Researcher: A phenylalanine set among aspartates marks the site on our target, an NYN domain-containing protein from Dehalococcoides mccartyi.

The target sequence is MMSGVLSSTRNVYTKVMVFIDAGYLKSSLESYHMGGIIDYSKIIEKLVNGRQLLRTYYYTAKIEKPPTPLWERLQQEQQRLFSSIAHQPYMEVRLGRLQFTKDGEAHQKGVDVLIAIDMLRFAIKHNYDTAILLSGDGDFADIIRMVKDEGRLVEIATFDGSKSFALQSSCDVCTEITKEWLKDCHK

The starting 67-residue minibinder is SDDDDDDSSSSILLSYLQSLLIVIRFVLRKYFKDDDDDDDDEEEAEEANAAIAELISLFASDFLSSQ

Modelled complex:
């Protein structure tokens, strides 16, 4: 009955920070055909589950040098998204950069490193009790173990199409976000 | 006993060094992949070095404050 004991002893002063890989979140919702209909703040509220949300960090890759008119339009859409997020309470945007390969593919650079630095920096400084990481990247397993070694708790939220044993085995709680889980997160 | 302080200090230092190696490996893995004929290697190296320097500073500060 450990989950029942944890629920009954949780107090509203547990300080939570949320770390979101925005590319992962967007791609995962699009794979569910739910792009545009989900309220991100409801996802966060549900994950935080009545604890004290200190801040949500939203990590994305900035389009700085769009190589085509299509990417110029995507850059303008991204700027509107940043403005919308900046007006949300307790949210902060952190930016890596978007790199284009010779084949024309776009790759995020710096996003995962920014996440890792912030999770570790705030853990070492004791700014939060619990980190919630929304990512499917198993490379974070070592970072998660280091945060736990600092005496913090780590919860992971992943989509059911993105399974990583390393990620699931390193965290204290792993939440699987399914279409059913998302039904009460509509706009 | 007579060795407690030395053993404790050595264990803490080793733990910080191991943590640094883990984060350095993570940073290098994220910035350096076998995919580049382009000219971004210098920019990636600068970004990786800045991230590693920030992490070194963070862990060094934490280690020193724990002494």
């Amino acid at each position: 009955m450990m989950s029942g004991v944890l629920s009954s002893t949780r107090n509203v002063y547990t300080k939570v920070m949320v770390f979101i890989d925005a590319g992962y979140l967007k791609s995962s919702l699009e794979s569910y055909h739910m792009g545009g209909i989900i309220d991100y703040s409801k996802i966060i509220e549900k994950l935080v589950n009545g604890r004290q949300l200190l801040r949500t960090y939203y990590y994305t890759a900035k389009i700085e040098k769009p190589p085509t008119p299509l990417w110029e339009r995507l850059q303008q859409e991204q700027q509107r998204l940043f403005s919308s997020i900046a007006h949300q309470p307790y949210m902060e945007v952190r930016l890596g950069r978007l790199q284009f390969t010779k084949d024309g593919e776009a790759h995020q650079k710096g996003v995962d490193v920014l996440i890792a630095i912030d999770m570790l920096r705030f853990a070492i400084k004791h700014n939060y009790d619990t980190a919630i990481l929304l990512s499917g990247d198993g490379d974070f397993a070592d970072i998660i173990r280091m945060v736990k070694d600092e005496g913090r708790l780590v919860e992971i939220a992943t989509f059911d199409g993105s399974k990583s044993f390393a990620l699931q085995s390193s965290c204290d709680v792993c939440t699987e976000i399914t279409k059913e889980w998302l039904k009460d997160c509509h706009k | 006993s007579d060795d407690d302080d030395d053993d404790s200090s050595s264990s803490i230092l080793l733990s910080y060094l191991q943590s640094l190696l883990i984060v350095i490996r993570f940073v290098l893995r994220k910035y350096f992949k076998d995919d580049d004929d382009d000219d971004d290697d210098e920019e990636e190296a600068e970004e990786a070095n800045a991230a590693i320097a920030e992490l070194i500073s963070l862990f060094a500060s934490d280690f020193l404050s724990s002494q």

Modeller: Every structure and binding outcome here is a prediction, with no experimental measurement behind it. Mutations are in the binder, and their contact partners are in the target.

Researcher: Take Phe26Tyr/Leu55Gln/Phe59Gly. In the binder's first helix, Phe26 nestles among Asp112, Val113, Ala116, Asp139, Phe140 and Ile143. In the second, Leu55 touches Ile117, and Phe59 meets Ile124 and Met146. Does this mutant gain or lose affinity?

Modeller: It is predicted to lose heavily, and no reliable pose emerges. Each mutation adds polarity or removes hydrophobic surface, so any could be responsible.

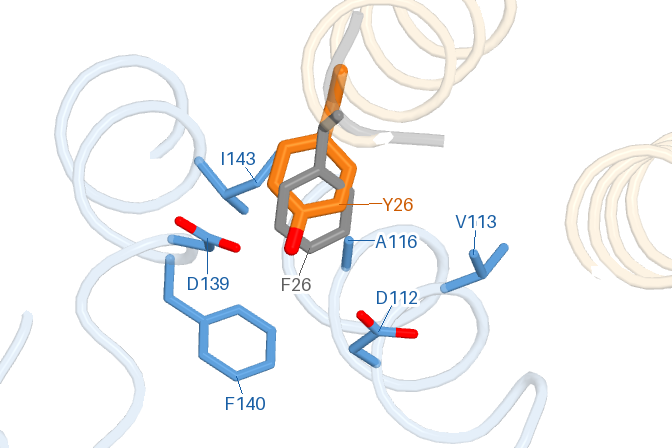
Phe26Tyr beside target Val113, Phe140 and Ile143, with the old side chain gray, the new orange and target residues blue. Here and below, any dashes link polar atoms that lie close in one sampled model; the discussion ignores those that don't recur across predictions.

Researcher: Second-helix Glu43 forms a salt bridge with Arg97. Is Glu43Arg better, worse or the same?

Modeller: Worse, by prediction. Arg43 finds no lasting partner and the binder shifts, probably because repulsion replaces attraction.

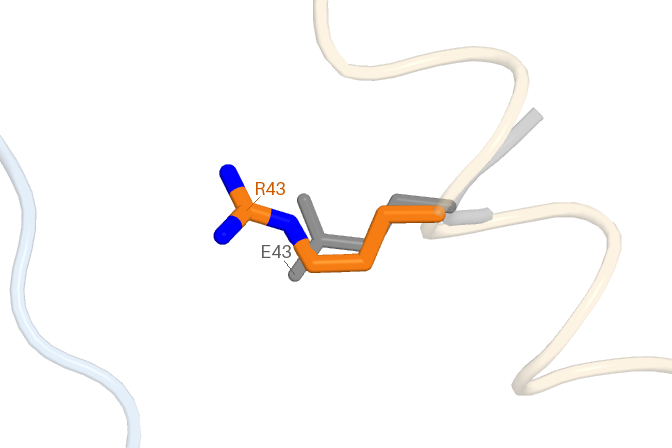
Glu43Arg, with the old binder overlaid on the new pose and no target residue close enough to draw.

Researcher: Binder Ser19 grazes Met146, Lys30 pairs with Asp112, Asp137 and Asp139, and Glu47 pairs with Arg97. Does Ser19Tyr/Lys30His/Glu47Tyr improve or spoil binding?

Modeller: Neither, as modelled. Tyr19 rests on Met146 and hydrogen-bonds to Asp149, His30 hydrogen-bonds to the same aspartates as before, and Tyr47 lies against Arg97. These contacts may offset the lost salt bridges.

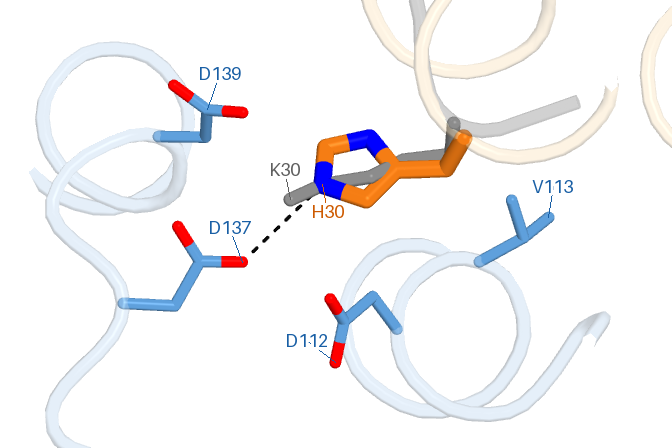
Lys30His near target Asp112, Asp137 and Asp139.

Researcher: Binder Val27 touches Val113, Asp38 brushes Gln99, and Leu58 leans on Arg121 and Ile124. What happens to affinity with Val27Met/Asp38Ser/Leu58Glu?

Modeller: Predicted affinity falls sharply, with no trustworthy pose. Charge against Ile124 or crowding at Val113 could be the cause.

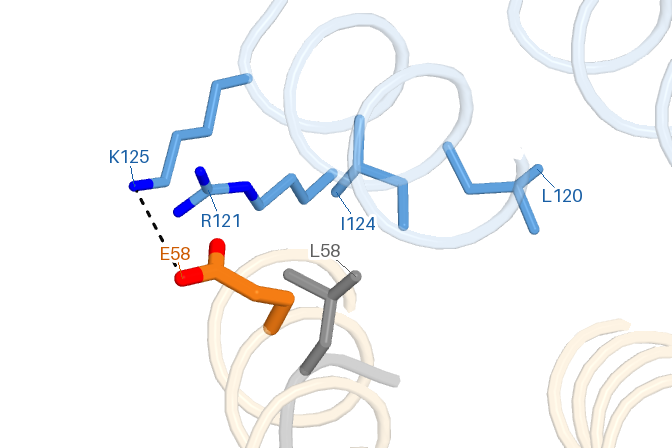
Leu58Glu near target Leu120, Arg121 and Ile124.

Researcher: Second-helix Glu44 hydrogen-bonds to Gln99 and pairs with Lys109. How does Glu44Asn compare?

Modeller: About the same in predicted binding. The pose shifts, but Asn44 hydrogen-bonds to Lys109, suggesting that a neutral polar group suffices.

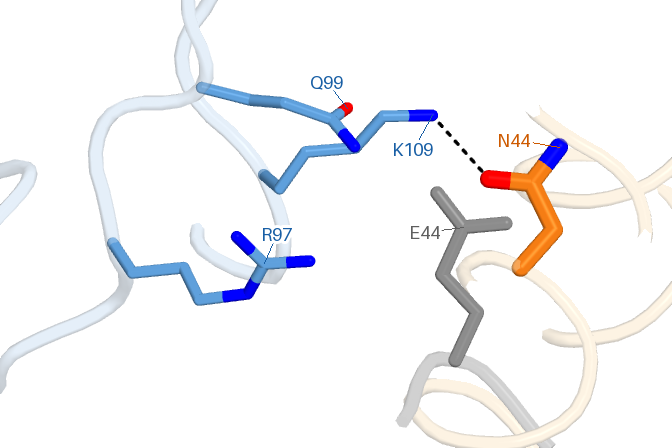
Glu44Asn near target Arg97, Gln99 and Lys109.

Researcher: First-helix Ser11 has no regular partner. Does Ser11Glu help or harm?

Modeller: It seems to do neither in the predictions. Glu11 also stays clear of the target, which probably explains the indifference.

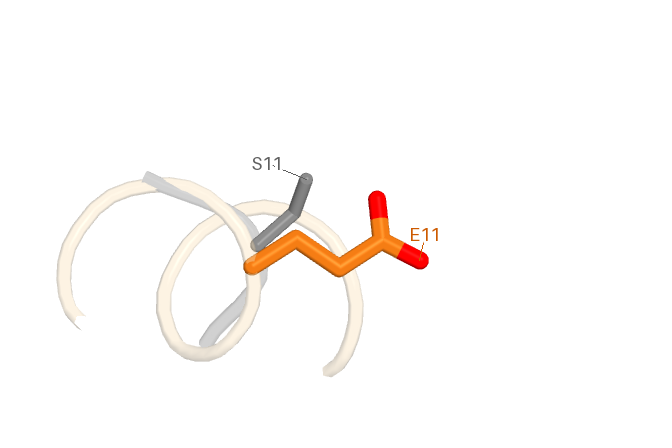
Ser11Glu, with no target residue close enough to draw.

Researcher: Return to the binder ring lying against Val113, Phe140 and Ile143. Does Phe26Tyr alone gain or lose affinity?

Modeller: The predicted loss is large, again without a credible pose. One added hydroxyl is enough, presumably because this snug, largely hydrophobic pocket cannot accommodate it. That could account for the earlier triple mutant, leaving its other mutations unjudged.

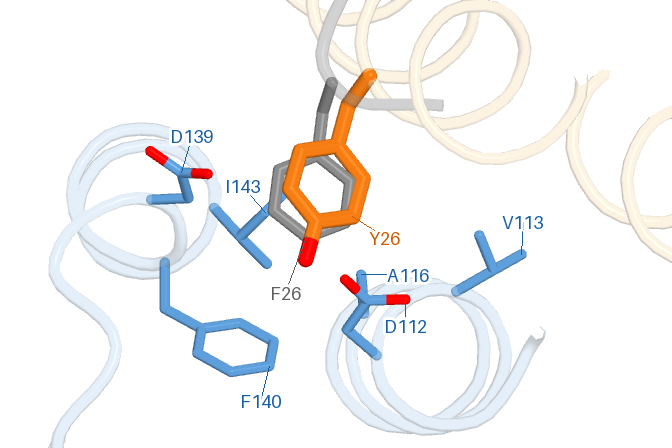
Phe26Tyr among target Val113, Ala116, Phe140 and Ile143.

Researcher: First-helix Ser19 only skims Met146. Is Ser19Lys better or worse?

Modeller: Better, as computed, and it becomes the incumbent. Lys19 lies along Met146 and forms a salt bridge with Glu150. Lysine likely suits this spot because its hydrocarbon stem covers the methionine while its tip reaches the acid.

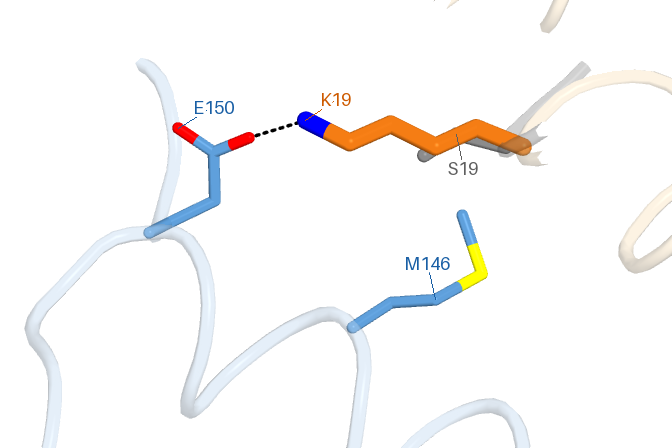
Ser19Lys beside target Met146 and Glu150.

Researcher: Besides that new Lys19 bridge, the incumbent pairs Arg29 with Asp139 and Glu44 with Lys109. Does Lys19Leu/Arg29Tyr/Glu44Asp improve or spoil things?

Modeller: Predicted binding hardly moves. Leu19 keeps Met146 but loses Glu150, Tyr29 just grazes Asp139, and Asp44 bridges Arg97 and Lys109. Gains and losses may cancel, and the incumbent stays.

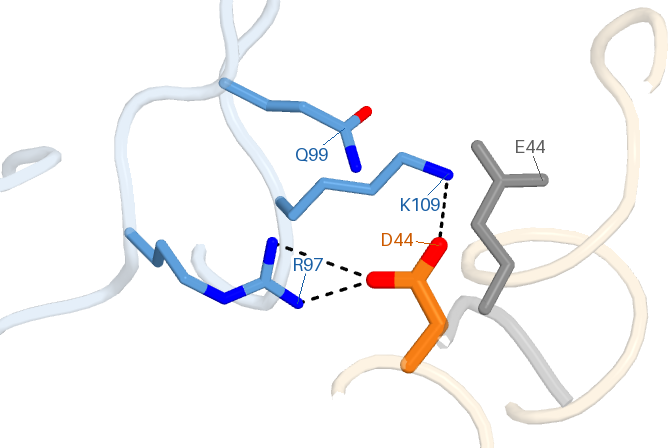
Glu44Asp near target Arg97, Gln99 and Lys109.

Researcher: Binder Phe26 fills its pocket, loop residue Lys33 brushes Asp139, and Leu55 touches Ile117. Does Phe26Trp/Lys33Glu/Leu55Ser gain or lose affinity?

Modeller: It loses a great deal of predicted affinity. Trp26 still occupies the pocket and Ser55 still meets Ile117, while Glu33 has no partner. The binder shifts, pulling its Lys19 and Val23 off Met146. I suspect the larger ring, though it is not tested alone.

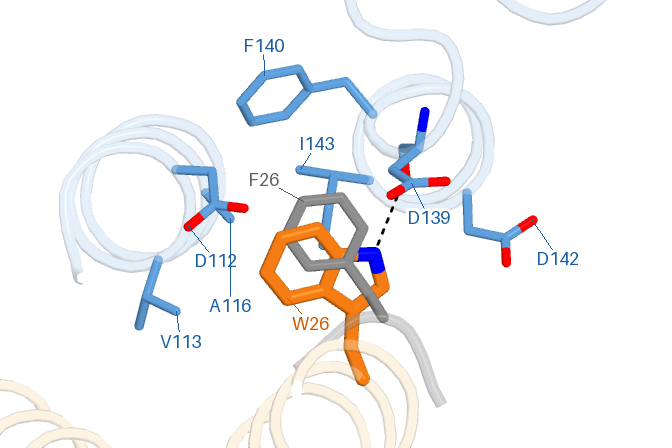
Phe26Trp among target Val113, Ala116, Phe140 and Ile143.

Researcher: Binder Lys30 sits among the aspartates, Asp39 has no stable contact, and Leu55 meets Ile117. How does Lys30Glu/Asp39Ser/Leu55Lys compare?

Modeller: Far worse in the prediction, with no dependable pose. Glu30 would face like charges and Lys55 would bring charge to a hydrophobic contact, and either might be to blame.

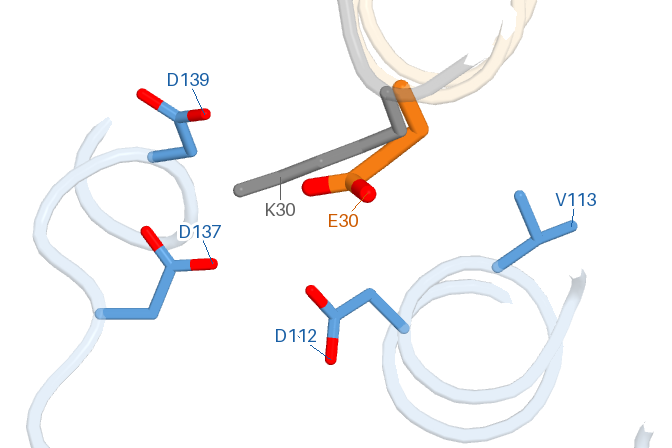
Lys30Glu near target Asp112, Asp137 and Asp139.

Researcher: First-helix Ile22 rests against Asp142 and Met146. Does Ile22Glu improve or spoil binding?

Modeller: It is expected to spoil it. Glu22 scarcely reaches Met146, and binder Phe59 loses that methionine too. An acid likely covers it poorly and is unwelcome beside Asp142.

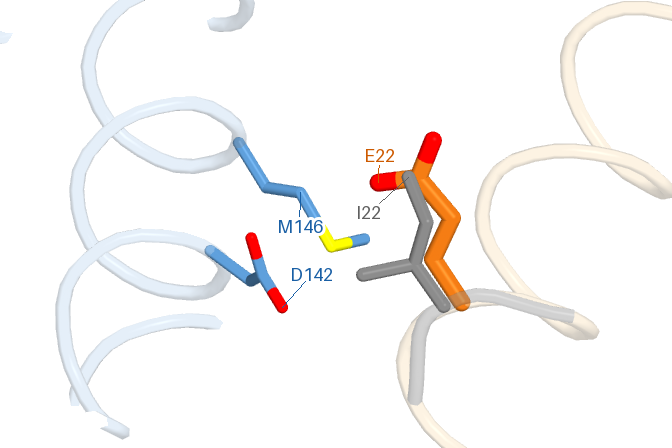
Ile22Glu beside target Asp142 and Met146.

Researcher: Binder Lys30 bridges the aspartates, and Glu47 bridges Arg97. Does Lys30Arg/Glu47Tyr gain or lose affinity?

Modeller: Neither gain nor loss is predicted. Arg30 keeps lysine's salt bridges, so either cation seems to fit. Tyr47 lies against Arg97, while binder Glu44 switches from Lys109 to that arginine, perhaps compensating.

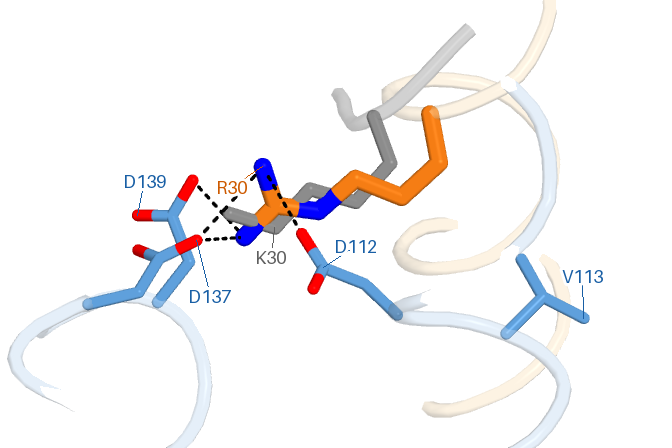
Lys30Arg near target Asp112, Asp137 and Asp139.

Researcher: Binder Arg29 pairs with Asp139, and Glu44 with Lys109. Is Arg29Lys/Glu44Asn better, worse or the same?

Modeller: Better by prediction, so both mutations carry forward. Lys29 keeps the bridge and fits more closely against Asp139, while Asn44 hydrogen-bonds to Arg97 and Gln99. Binder Tyr31 also gains a backbone hydrogen bond with Lys109. Glu44Asn was neutral alone, but on an earlier design, so the credit remains unassigned.

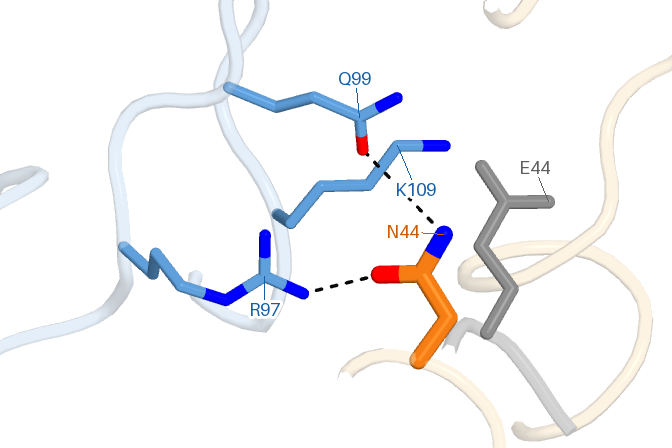
Glu44Asn near target Arg97, Gln99 and Lys109.

Researcher: Binder Lys33 now has no steady partner, Asp40 touches Gln99 and pairs with Arg97, and Glu43 bridges Lys65 and Arg97 close to Glu64. Does Lys33Glu/Asp40His/Glu43Arg help or harm?

Modeller: It improves predicted binding and becomes the incumbent. His40 hydrogen-bonds to Gln99 and the Phe100 backbone, Arg43 pairs with Glu64, and binder Asp34 gains His107 and Lys109. These may outweigh the like charges of Glu33 near Asp139 and Arg43 near Arg97. Glu43Arg hurt earlier, when it found no partner, so its effect may depend on its surroundings.

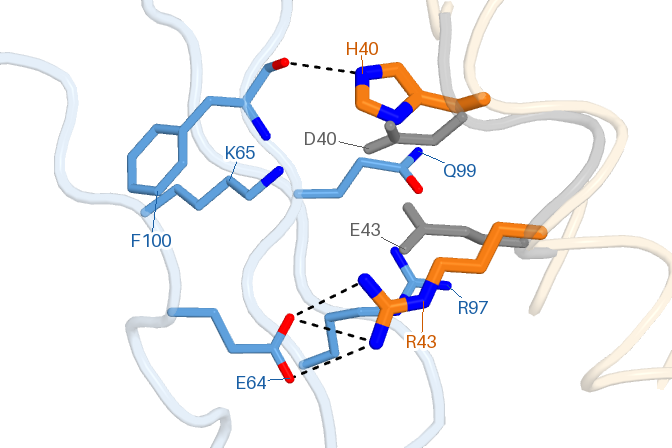
Glu43Arg and Asp40His near target Glu64, Arg97, Gln99 and Phe100.

Researcher: In the binder loop, Asp34 touches His107 and pairs with Lys109, while second-helix Asp62 meets Ile124 near Glu150. Does Asp34His/Asp62Ser gain or lose affinity?

Modeller: Neither, as computed. His34 keeps His107 without the salt bridge, and Ser62 only grazes Ile124 and Glu150. Losing an attraction may balance relieving a repulsion.

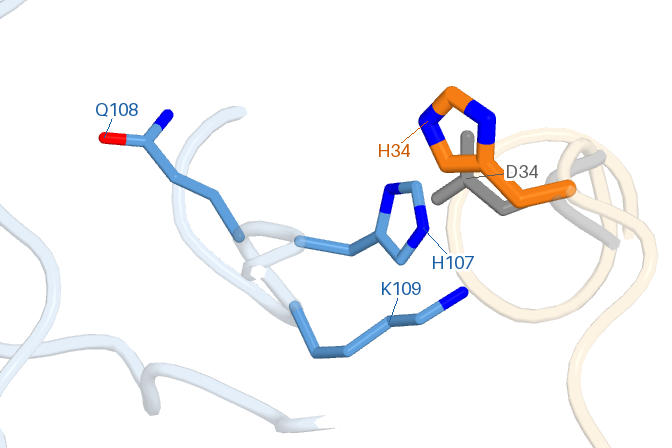
Asp34His near target His107, Gln108 and Lys109.

Researcher: First-helix Arg25 originally paired with Asp142 but has no lasting contact in the incumbent. How does Arg25Lys compare?

Modeller: About the same in predicted binding. Lys25 is equally unengaged and keeps the charge, so the target probably notices little.

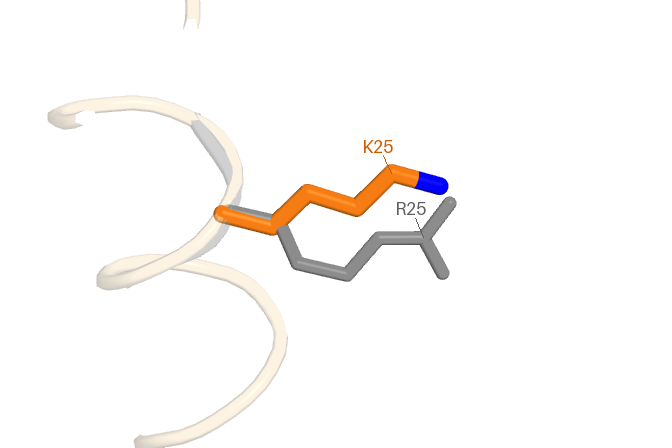
Arg25Lys, with no target residue close enough to draw.

Researcher: Which design comes out best overall?

Modeller: The one carrying Ser19Lys/Arg29Lys/Lys33Glu/Asp40His/Glu43Arg/Glu44Asn. It is predicted to bind far better than the start, with a confidently modelled interface.

Its sequence is SDDDDDDSSSSILLSYLQKLLIVIRFVLKKYFEDDDDDDHDERNAEEANAAIAELISLFASDFLSSQ

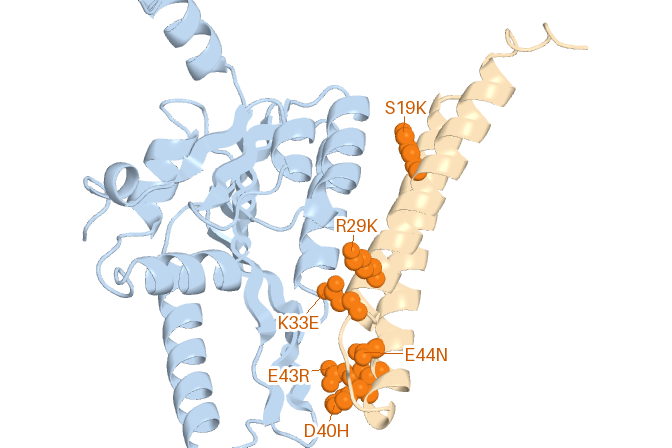
The final complex, with the target pale blue, the binder pale orange and side chains that differ from the start as orange spheres.

Researcher: What does this target want from a binder?

Modeller: The predictions favor phenylalanine at binder position 26, in the pocket lined by target Val113, Ala116, Phe140 and Ile143. Around it, they favor Ile22 against target Met146, and Lys19 reaching across that methionine to Glu150. The target's aspartate cluster suits Lys29 and a cation at binder position 30, although histidine there is tolerated in one combination.

Binder Leu55, Leu58 and Phe59 cover the target's hydrophobic stretch around Ile117 and Ile124 and look worth keeping, though they are only mutated in groups. The target's strands around Arg97, Gln99 and Lys109 accept varied polar partners, with His40 and Asn44 in the best design.

The predictions argue against tyrosine at binder position 26 and an acid at 22. Less certainly, they discourage tryptophan at 26, an acid at 30, small or polar residues on that hydrophobic stretch, and arginine at 43 without an acidic partner.